The target is a bacterial DUF1499 domain-containing protein: MFNFSGKRPENLGVTDGKLNACPGTPNCVCSQSDRPQEKIEALPAVSLDQLRQVIEGLERTTIIKQTDNYLYAEFKSKLMGFVDDVEFFHDGQAIQVRSASRLGKSDLGANRERVEMIRSAIQFM

The starting antibody Fv, with heavy and light chains each numbered sequentially: VH: EVQLVQSGAEVKKPGESLNISCKASGYTFTNYLIAWVRQLPGKGLEWMGIIRGDDGETRYSPSFQGQVTISADKSISTAYLQWRSLKASDSAVYYCARKGLYSPSFDLWGRGTLVTVSS VL: QSVLTQPPSVSGAPGQRVTISCAGSSSNVIARTKVYWYQQLPGTAPKLLIYGNNKRASGVPDRFSGSKSGTSASLAITGLQAEDEADYYCQSWDFGSSFSEVFGTGTKVTVL

Structure prediction before any mutation:
């Protein structure tokens, strides 16, 4: 099988209380965006340990980094190995989220679907 | 000792109400979730729903939504499963189980409460 | 909504290997979610056996192992012993219309 994982971005994280903006392609959602096509509701302010349990219960995930207010995970597709980079920032009132495909221009709604799956489970972990 | 202690067996008639309990000991109740699981005679395990110990937030299986009420009293580290009106088909063993802190699995179980509903 | 289907029973002689399958009825279970296994000895409460597809819980002998491929998970018991006679259940998450947890239909293991 071909593997389209791409290079892990080097500049992810929180700068001045914000995650990176989405690049404008329809394969990124961000709770801190004002653009309707990218906007997604922030997650409830549960602990990052609860969030980690949701992520660890899902397949093809790898937690890359966790601090006391930030968590970064990779989600891989089964067949081709495409990677979505998913970041979570606990700002004290909510968990801000950015879910973005590393490569390509379209995700068929995968990034939004992923965040909504996590939302449905997160308070029950 | 870390354990979940469930209330004793119940023999009831159809139409009666019931409240069974699951008391946690040996750990901090408000840090964990408690699920209720039904086992009909000779049948498998059925997840009924779950409650968060710190704020009482609940989630029900679609099959049990509206059928029972799950609640908790964190001051006494106890979760409850309640019926307003029992049916004969509610005859079963009911387990409580704790969701693990470092794994989304049920790592601690009560011994079960036998509920018999007959006329 | 989703069902985790297991064979109703499997059997083996002492020392043999048995396997128990667990198959999801939809992509909302197993394909995207990890699988857990529980043992229920006769007349007792269930006990966690395997978590995260293939990790043994504390105190579980290494003759018990879990695996997963695609939409199906499997529990294997090697070196079958009389005390392994029990009911076994898989469990995973269901992300159908709402989040829930789902147990498999259960498998009775009989030691011949």
């Amino acid at each position: 099988m071909f593997n389209f994982s791409g290079k892990r971005p080097e500049n992810l994280g929180v700068t001045d209380g914000k995650l990176n903006a989405c690049p404008g392609t329809p394969n990124c959602v961000c709770s801190q965006s004002d653009r309707p096509q990218e906007k997604i509701e922030a997650l409830p302010a549960v602990s990052l340990d609860q969030l980690r349990q949701v992520i660890e219960g899902l397949e093809r995930t790898t937690i890359i980094k966790q601090t006391d207010n930030y968590l970064y995970a990779e989600f891989k597709s089964k067949l081709m190995g495409f990677v979505d980079d998913v970041e979570f920032f606990h700002d004290g009132q909510a968990i801000q989220v950015r879910s973005a495909s590393r490569l390509g221009k379209s995700d068929l709604g995968a990034n939004r679907e992923r965040v909504e799956m996590i939302r449905s489970a997160i308070q029950f972990m | 000792e870390v354990q979940l202690v469930q209330s004793g067996a119940e023999v009831k008639k159809p139409g009666e109400s019931l409240n069974i309990s699951c008391k946690a000991s040996g750990y901090t109740f408000t840090n964990y979730l408690i699920a209720w699981v039904r086992q009909l005679p000779g049948k498998g395990l059925e997840w009924m729903g779950i409650i968060r110990g710190d704020d009482g937030e609940t989630r029900y299986s679609p099959s049990f939504q509206g059928q029972v009420t799950i609640s908790a009293d964190k001051s006494i580290s106890t979760a409850y499963l309640q019926w307003r009106s029992l049916k004969a088909s509610d005859s079963a063993v009911y387990y409580c189980a704790r969701k693990g802190l470092y794994s989304p699995s049920f790592d601690l179980w009560g011994r079960g409460t036998l509920v018999t509903v007959s006329s | 909504q989703s069902v985790l289907t297991q064979p109703p029973s499997v059997s083996g002689a002492p020392g043999q290997r048995v396997t128990i399958s667990c198959a999801g009825s939809s992509s909302n279970v197993i394909a995207r979610t990890k699988v857990y296994w529980y043992q229920q000895l006769p007349g007792t409460a269930p006990k966690l056996l395997i978590y995260g597809n293939n990790k043994r819980a504390s105190g579980v002998p290494d003759r018990f192992s879990g695996s997963k491929s695609g939409t199906s998970a499997s529990l294997a018991i090697t070196g079958l012993q009389a005390e392994d006679e029990a009911d076994y259940y898989c469990q995973s998450w269901d992300f159908g219309s709402s989040f829930s947890e789902v147990f498999g239909t259960g498998t009775k293991v009989t030691v011949l």

Every structure and binding outcome here is predicted, not measured.

Problem: Trial 1 puts valine in place of heavy Ile50, which rests on target Phe124, with phenylalanine in place of light Ala31 and lysine in place of light Thr33, both grazing target Glu59. How does it compare with the template, the best design so far?

Solution: It scores far below, with no reliable pose, and no single mutation can be blamed. The starting design remains the template.

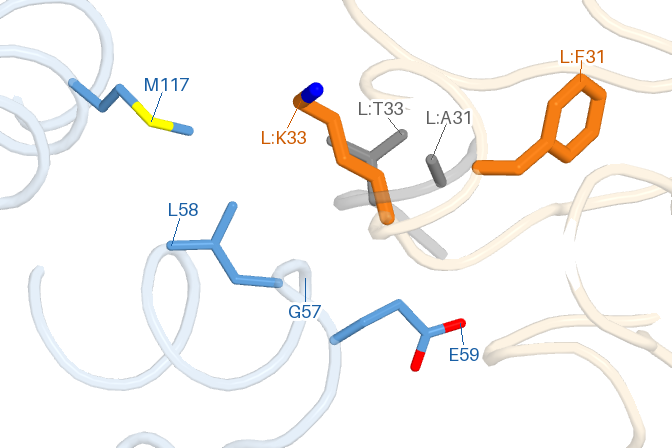
Lysine at light 33 and phenylalanine at light 31, overlaid on the template's pose near target Gly57, Leu58 and Glu59 (old side chains gray, new orange, target blue). In every panel, a dashed line is a polar contact in that particular model; only those that persist from model to model count as bonds in the text.

Problem: Trial 2 has proline in place of light Thr33, glycine in place of light Lys34 and asparagine in place of light Phe99. Lys34 hydrogen-bonds to the backbone of target Glu56 and Gly57; Phe99 covers target Ser120, Ala121 and Met125. What happens?

Solution: The variant ranks far lower and cannot be placed confidently. Lost side-chain contacts or a loop distorted by proline could be responsible.

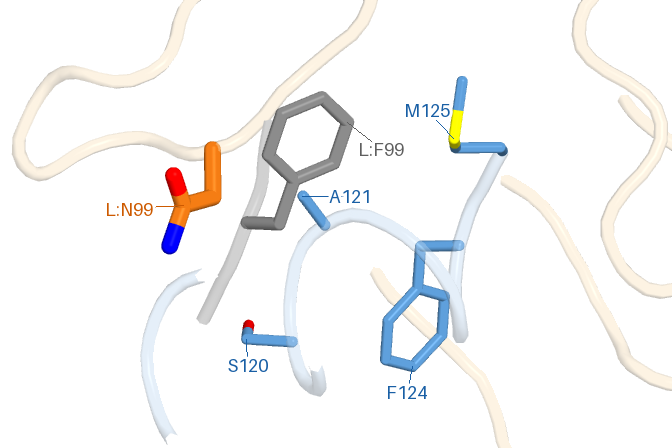
Asparagine at light 99, with target Ser120, Ala121, Phe124 and Met125.

Problem: Trial 3 tests leucine in place of heavy Arg52, which lies against target Gln123 and hydrogen-bonds to its backbone. What is the effect?

Solution: This mutation alone is predicted to be very harmful, leaving no dependable pose. Arginine's long, polar side chain probably offers something leucine cannot.

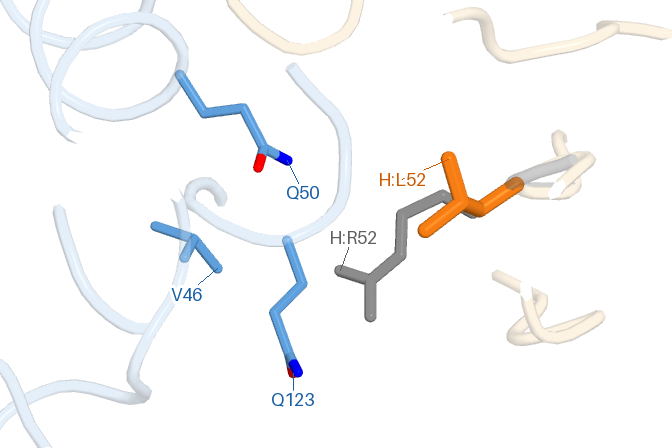
Leucine at heavy 52, overlaid on the template's pose near target Val46, Gln50 and Gln123.

Problem: Trial 4 combines asparagine in place of heavy Ser103, which skims target Gln53, with leucine in place of light Trp93, which spans target Val54, Gly57, Leu58 and Met125. How does it fare?

Solution: It is a much poorer predicted binder, with no settled pose. Leucine may be too small for the nonpolar patch that tryptophan covers.

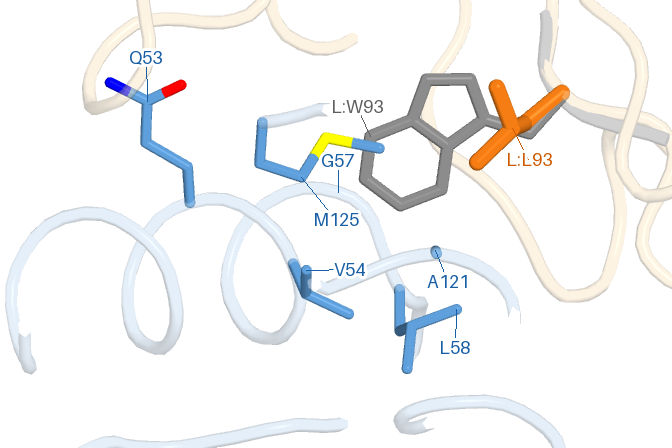
Leucine at light 93, overlaid on the template's pose near target Val54, Gly57, Leu58 and Met125.

Problem: Trial 5 pairs leucine in place of light Trp93 with proline in place of heavy Leu33, which touches target Phe124 and Met125. Where does it rank?

Solution: It ranks far lower, again without a credible pose. The shared loss of tryptophan is the natural suspect.

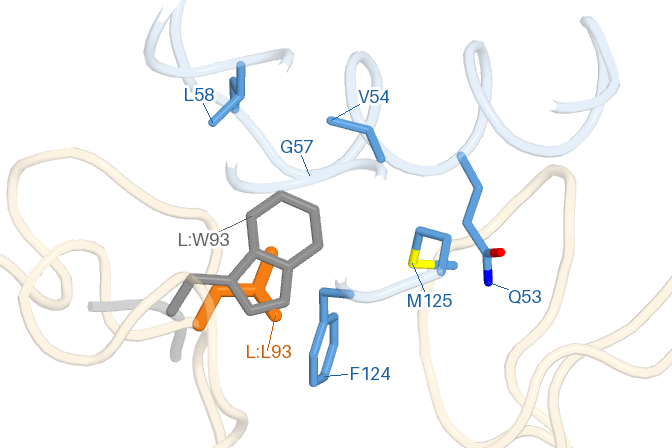
Leucine at light 93, with target Val54, Leu58, Phe124 and Met125.

Problem: Trial 6 places isoleucine in place of heavy Thr58, at the edge of target Phe124, alongside aspartate in place of light Thr33 and arginine in place of light Lys34, both beside target Gly57. What follows?

Solution: It scores far below the template and has no trustworthy pose. Arginine keeps lysine's charge, but aspartate might repel target Glu59; these effects cannot be separated.

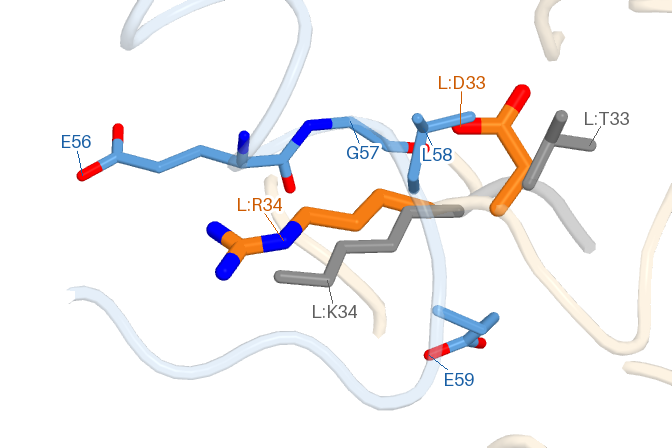
Aspartate at light 33 and arginine at light 34, overlaid on the template's pose along target Glu56 to Glu59.

Problem: Trial 7 joins leucine in place of light Trp93 to arginine in place of heavy Leu101, whose backbone hydrogen-bonds to target Gln53. What is predicted?

Solution: The pair is predicted to be very harmful, and the pose is uncertain. Leucine at light 93 has now failed with each different partner, suggesting that the large ring matters.

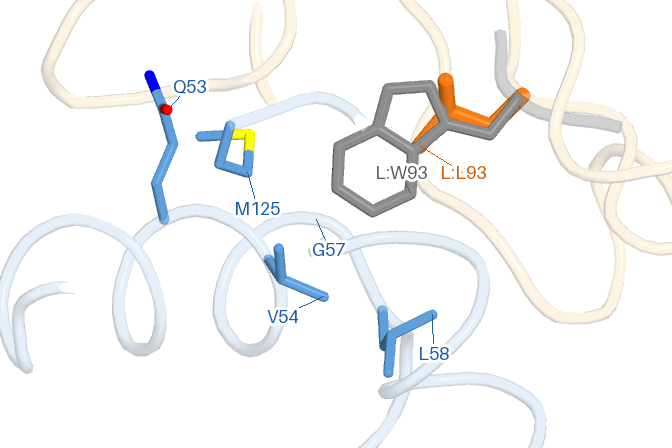
Leucine at light 93, with target Gln53, Val54, Gly57, Leu58 and Met125.

Problem: Trial 8 uses tyrosine in place of heavy Arg59 and serine in place of heavy Leu101. Arg59 touches target Phe124 and hydrogen-bonds to the backbone of target Ser120. How does the pair do?

Solution: It scores above the template and replaces it. Tyr59 contacts target Phe124 and hydrogen-bonds to target Gln123, while heavy Trp47 takes over from heavy Glu57 against Phe124. Ser101 keeps the bond to target Gln53, which needs only backbone. An uncharged ring may suit Phe124, though either mutation could supply the gain.

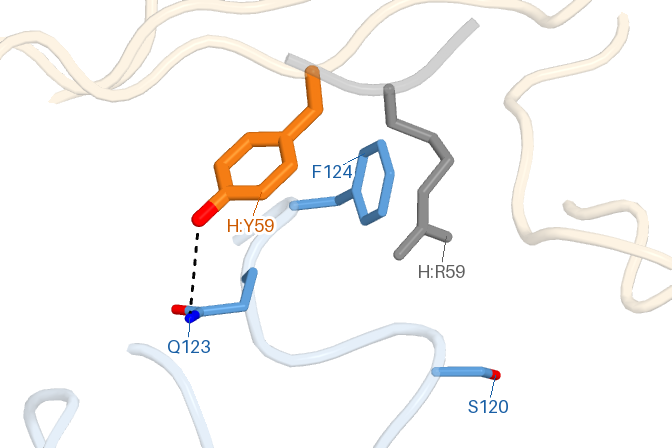
Tyrosine at heavy 59, with target Ser120, Gln123 and Phe124.

Problem: Trial 9 has arginine in place of heavy Tyr59, threonine in place of heavy Tyr102 and phenylalanine in place of heavy Pro104. Tyr102 brushes target Glu56, and Pro104 target Gln53, Gly57 and Met125. What results?

Solution: It ranks far lower. Phe104 presses against those same residues and target Val54, but light Arg32 loses its salt bridge to target Glu113. The added bulk may shift the antibody, and the reversion at heavy 59 may also cost something.

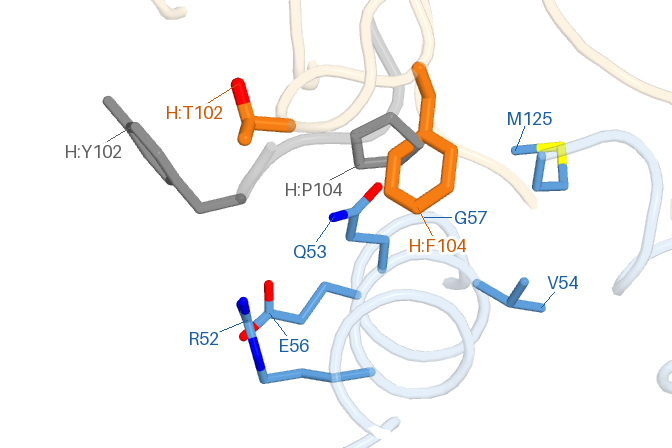
Phenylalanine at heavy 104 and threonine at heavy 102, with target Gln53, Val54, Glu56 and Met125.

Problem: Trial 10 puts serine in place of heavy Arg52, now only grazing target Val46, Gln50 and Gln123, and arginine in place of light Thr33, which skims target Gly57 to Glu59. How does it score?

Solution: It scores far below, with no convincing pose. Both positions have featured in earlier failures, but such faint contacts do not explain the drop.

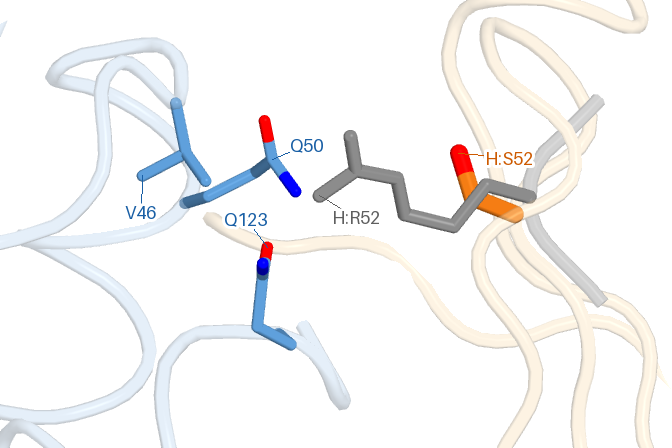
Serine at heavy 52, overlaid on the template's pose near target Val46, Gln50 and Gln123.

Problem: Trial 11 tests leucine in place of heavy Tyr59, which hydrogen-bonds to target Gln123 and lies against target Phe124. What changes?

Solution: The mutation is predicted to be helpful and is carried forward. Leu59 keeps only the Phe124 contact, while heavy Arg52 and Glu57 close in on that ring and heavy Trp47 withdraws. Tyrosine's hydrogen bond appears dispensable, and a more compact nonpolar side chain may let its neighbours fit better.

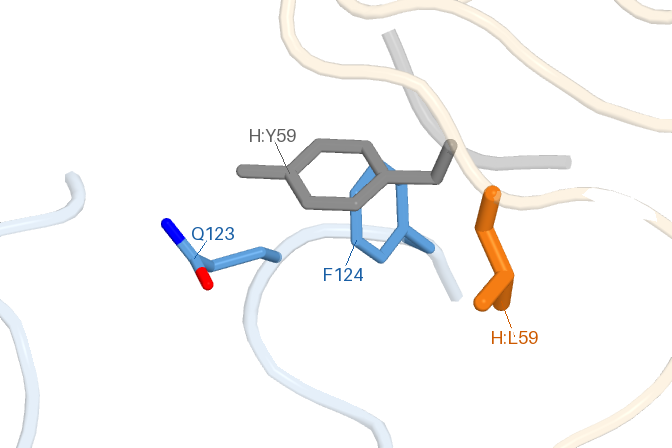
Leucine at heavy 59, with target Gln123 and Phe124.

Problem: Trial 12 has alanine in place of heavy Leu59, isoleucine in place of heavy Tyr102 and aspartate in place of heavy Ser103. Leu59 touches target Phe124; Tyr102 now makes a backbone hydrogen bond to target Gln53, which Ser103 skims. What is the verdict?

Solution: This is a much poorer predicted binder. Ala59 still reaches Phe124, but Ile102 lacks the bond, Asp103 makes no lasting contact, and heavy Arg52 releases target Gln123 and Phe124. Those losses together may account for the fall.

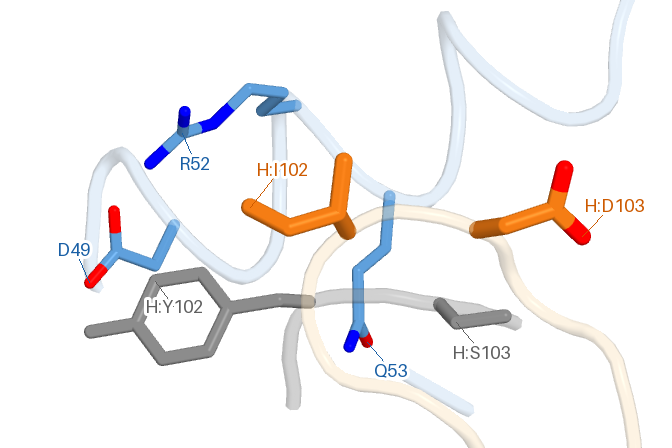
Isoleucine at heavy 102 and aspartate at heavy 103, with target Asp49, Arg52 and Gln53.

Problem: Trial 13 brings proline in place of heavy Glu57, isoleucine in place of heavy Thr58 and valine in place of light Ala31. Glu57 rests on target Phe124, Thr58 grazes it, and Ala31 grazes target Glu59 and Arg60. How does it compare?

Solution: The set is predicted to be harmless, ranking about level, and the template stays. Pro57 touches target Gln123 and Phe124, and Val31's backbone bonds to target Arg60. These gains may offset heavy Arg52 losing its hydrogen bond, which evidently is not the whole of that arginine's value.

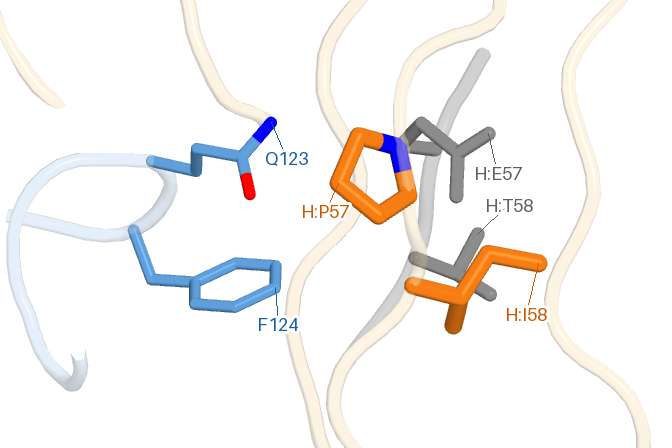
Proline at heavy 57 and isoleucine at heavy 58, with target Gln123 and Phe124.

Problem: Trial 14 combines proline in place of heavy Leu33, leucine in place of light Ile30 and aspartate in place of light Ala31. Leu33 touches target Phe124, Ile30 has no stable contact, and Ala31 sits by target Arg60. Where does it land?

Solution: It ranks higher and becomes the template. Asp31 forms salt bridges with target Arg60 and Lys78, Pro33 meets target Phe124 and Met125, and Leu30 brushes target Glu59. Light Trp93 also settles onto target Val54, Gly57 and Leu58. Charge pairing is a plausible cause, though not isolated. Proline's presence here points further to the tryptophan loss in trial 5.

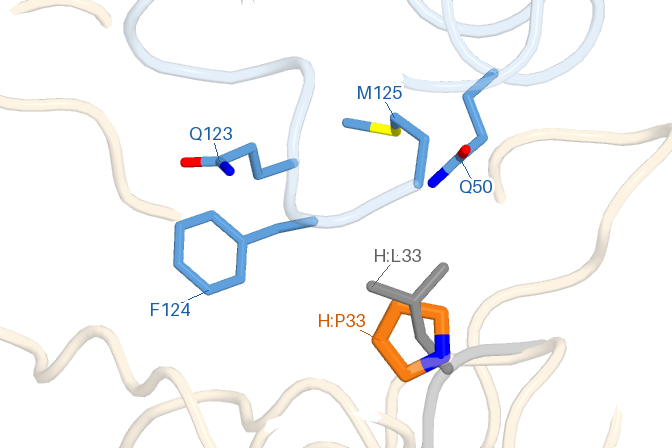
Proline at heavy 33, with target Gln50, Gln123, Phe124 and Met125.

Problem: Trial 15 uses phenylalanine in place of light Tyr36, which skims target Gly57, and methionine in place of light Phe99, which covers target Ser120 and Ala121. What is the outcome?

Solution: It scores below the template. Phe36 loses touch with the target, while Met99 keeps the old contacts and adds target Phe124. A rigid ring may suit this helix surface better than a flexible chain, or the missing tyrosine hydroxyl may matter.

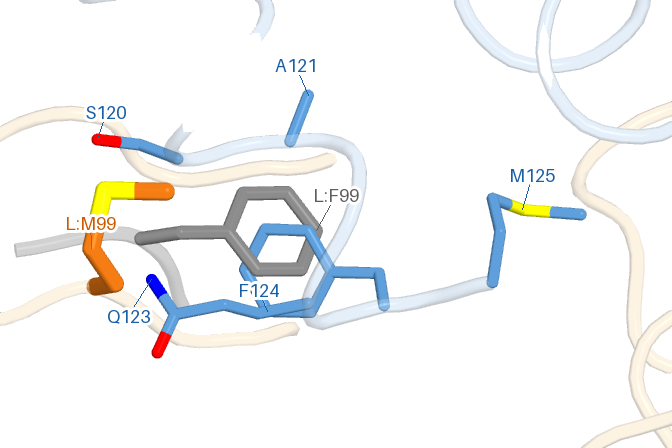
Methionine at light 99, with target Ser120, Ala121, Phe124 and Met125.

Problem: Trial 16 puts methionine in place of heavy Arg52, which holds target Gln123 and Phe124, and valine in place of light Trp93, which covers the patch around target Leu58. How does it rank?

Solution: It ranks far lower. Met52 only grazes the target, and Val93 makes no persistent contact. As with earlier replacements, both probably lack the reach of the originals.

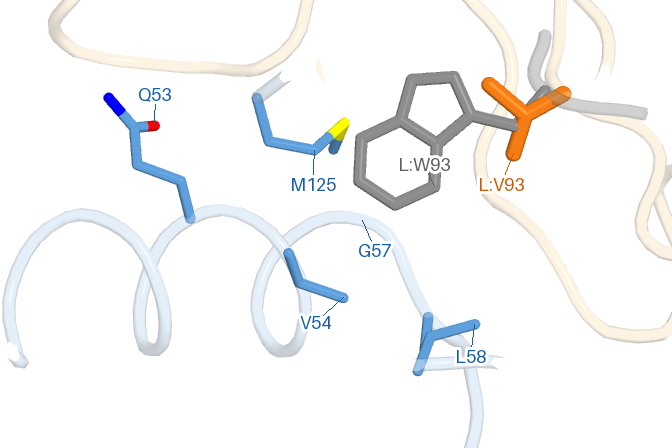
Valine at light 93, with target Val54, Gly57, Leu58 and Met125.

Problem: Trial 17 pairs phenylalanine in place of heavy Ile50, against target Phe124, with serine in place of heavy Pro104, which brushes target Gln53 and Gly57. What happens?

Solution: It scores about the same, so the template stands. Phe50 keeps the Phe124 contact, and Ser104 gains target Met125 and a backbone bond to target Gln53. Heavy Glu57 and Lys99 lose their contacts, so the exchange seems even.

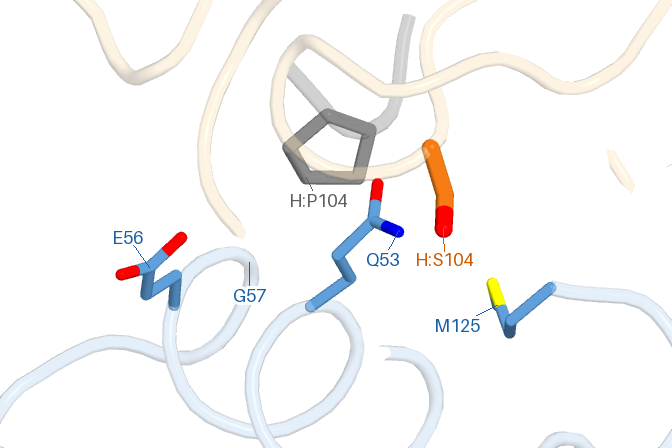
Serine at heavy 104, with target Gln53, Glu56, Gly57 and Met125.

The best design comes from trial 14. It carries heavy Pro33, Leu59 and Ser101 with light Leu30 and Asp31, and ranks far above the start, with a confident predicted interface.

Its sequence: VH: EVQLVQSGAEVKKPGESLNISCKASGYTFTNYPIAWVRQLPGKGLEWMGIIRGDDGETLYSPSFQGQVTISADKSISTAYLQWRSLKASDSAVYYCARKGSYSPSFDLWGRGTLVTVSS VL: QSVLTQPPSVSGAPGQRVTISCAGSSSNVLDRTKVYWYQQLPGTAPKLLIYGNNKRASGVPDRFSGSKSGTSASLAITGLQAEDEADYYCQSWDFGSSFSEVFGTGTKVTVL

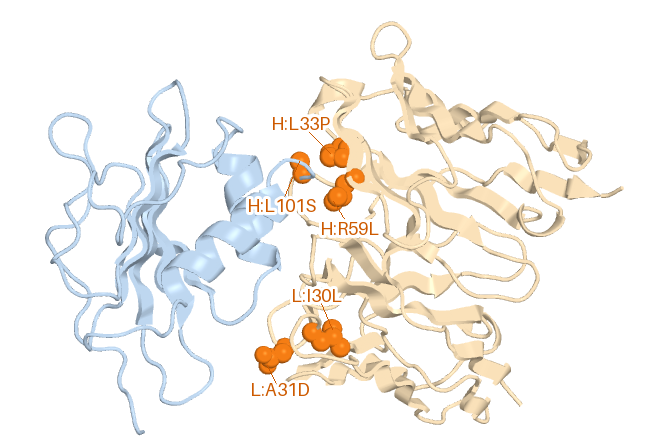
The final complex, with the target pale blue, the binder pale orange and side chains that differ from the start as orange spheres.

The predictions favor nonpolar cover for this target's exposed hydrophobic residues. Light Trp93 spans target Val54, Gly57, Leu58 and Met125, while light Phe95 and Phe99 lie along the helix bearing target Ala121. Heavy Pro33, Ile50 and Leu59 surround target Phe124, with leucine preferred to tyrosine at 59.

Around that core, they favor matched polar groups: heavy Arg52 by target Gln123, the backbone of heavy 101 at target Gln53, and light Lys34 at the backbone of target Glu56 and Gly57. Light Asp31 pairs with target Arg60 and Lys78, light Arg32 with target Glu113, and light Lys68 with target Glu59.

They weigh most clearly against replacing heavy Arg52 or shrinking light Trp93. Changes to light Thr33, Lys34 and Phe99 or heavy Tyr102 also fared badly, though only in combinations, so those warnings are less certain.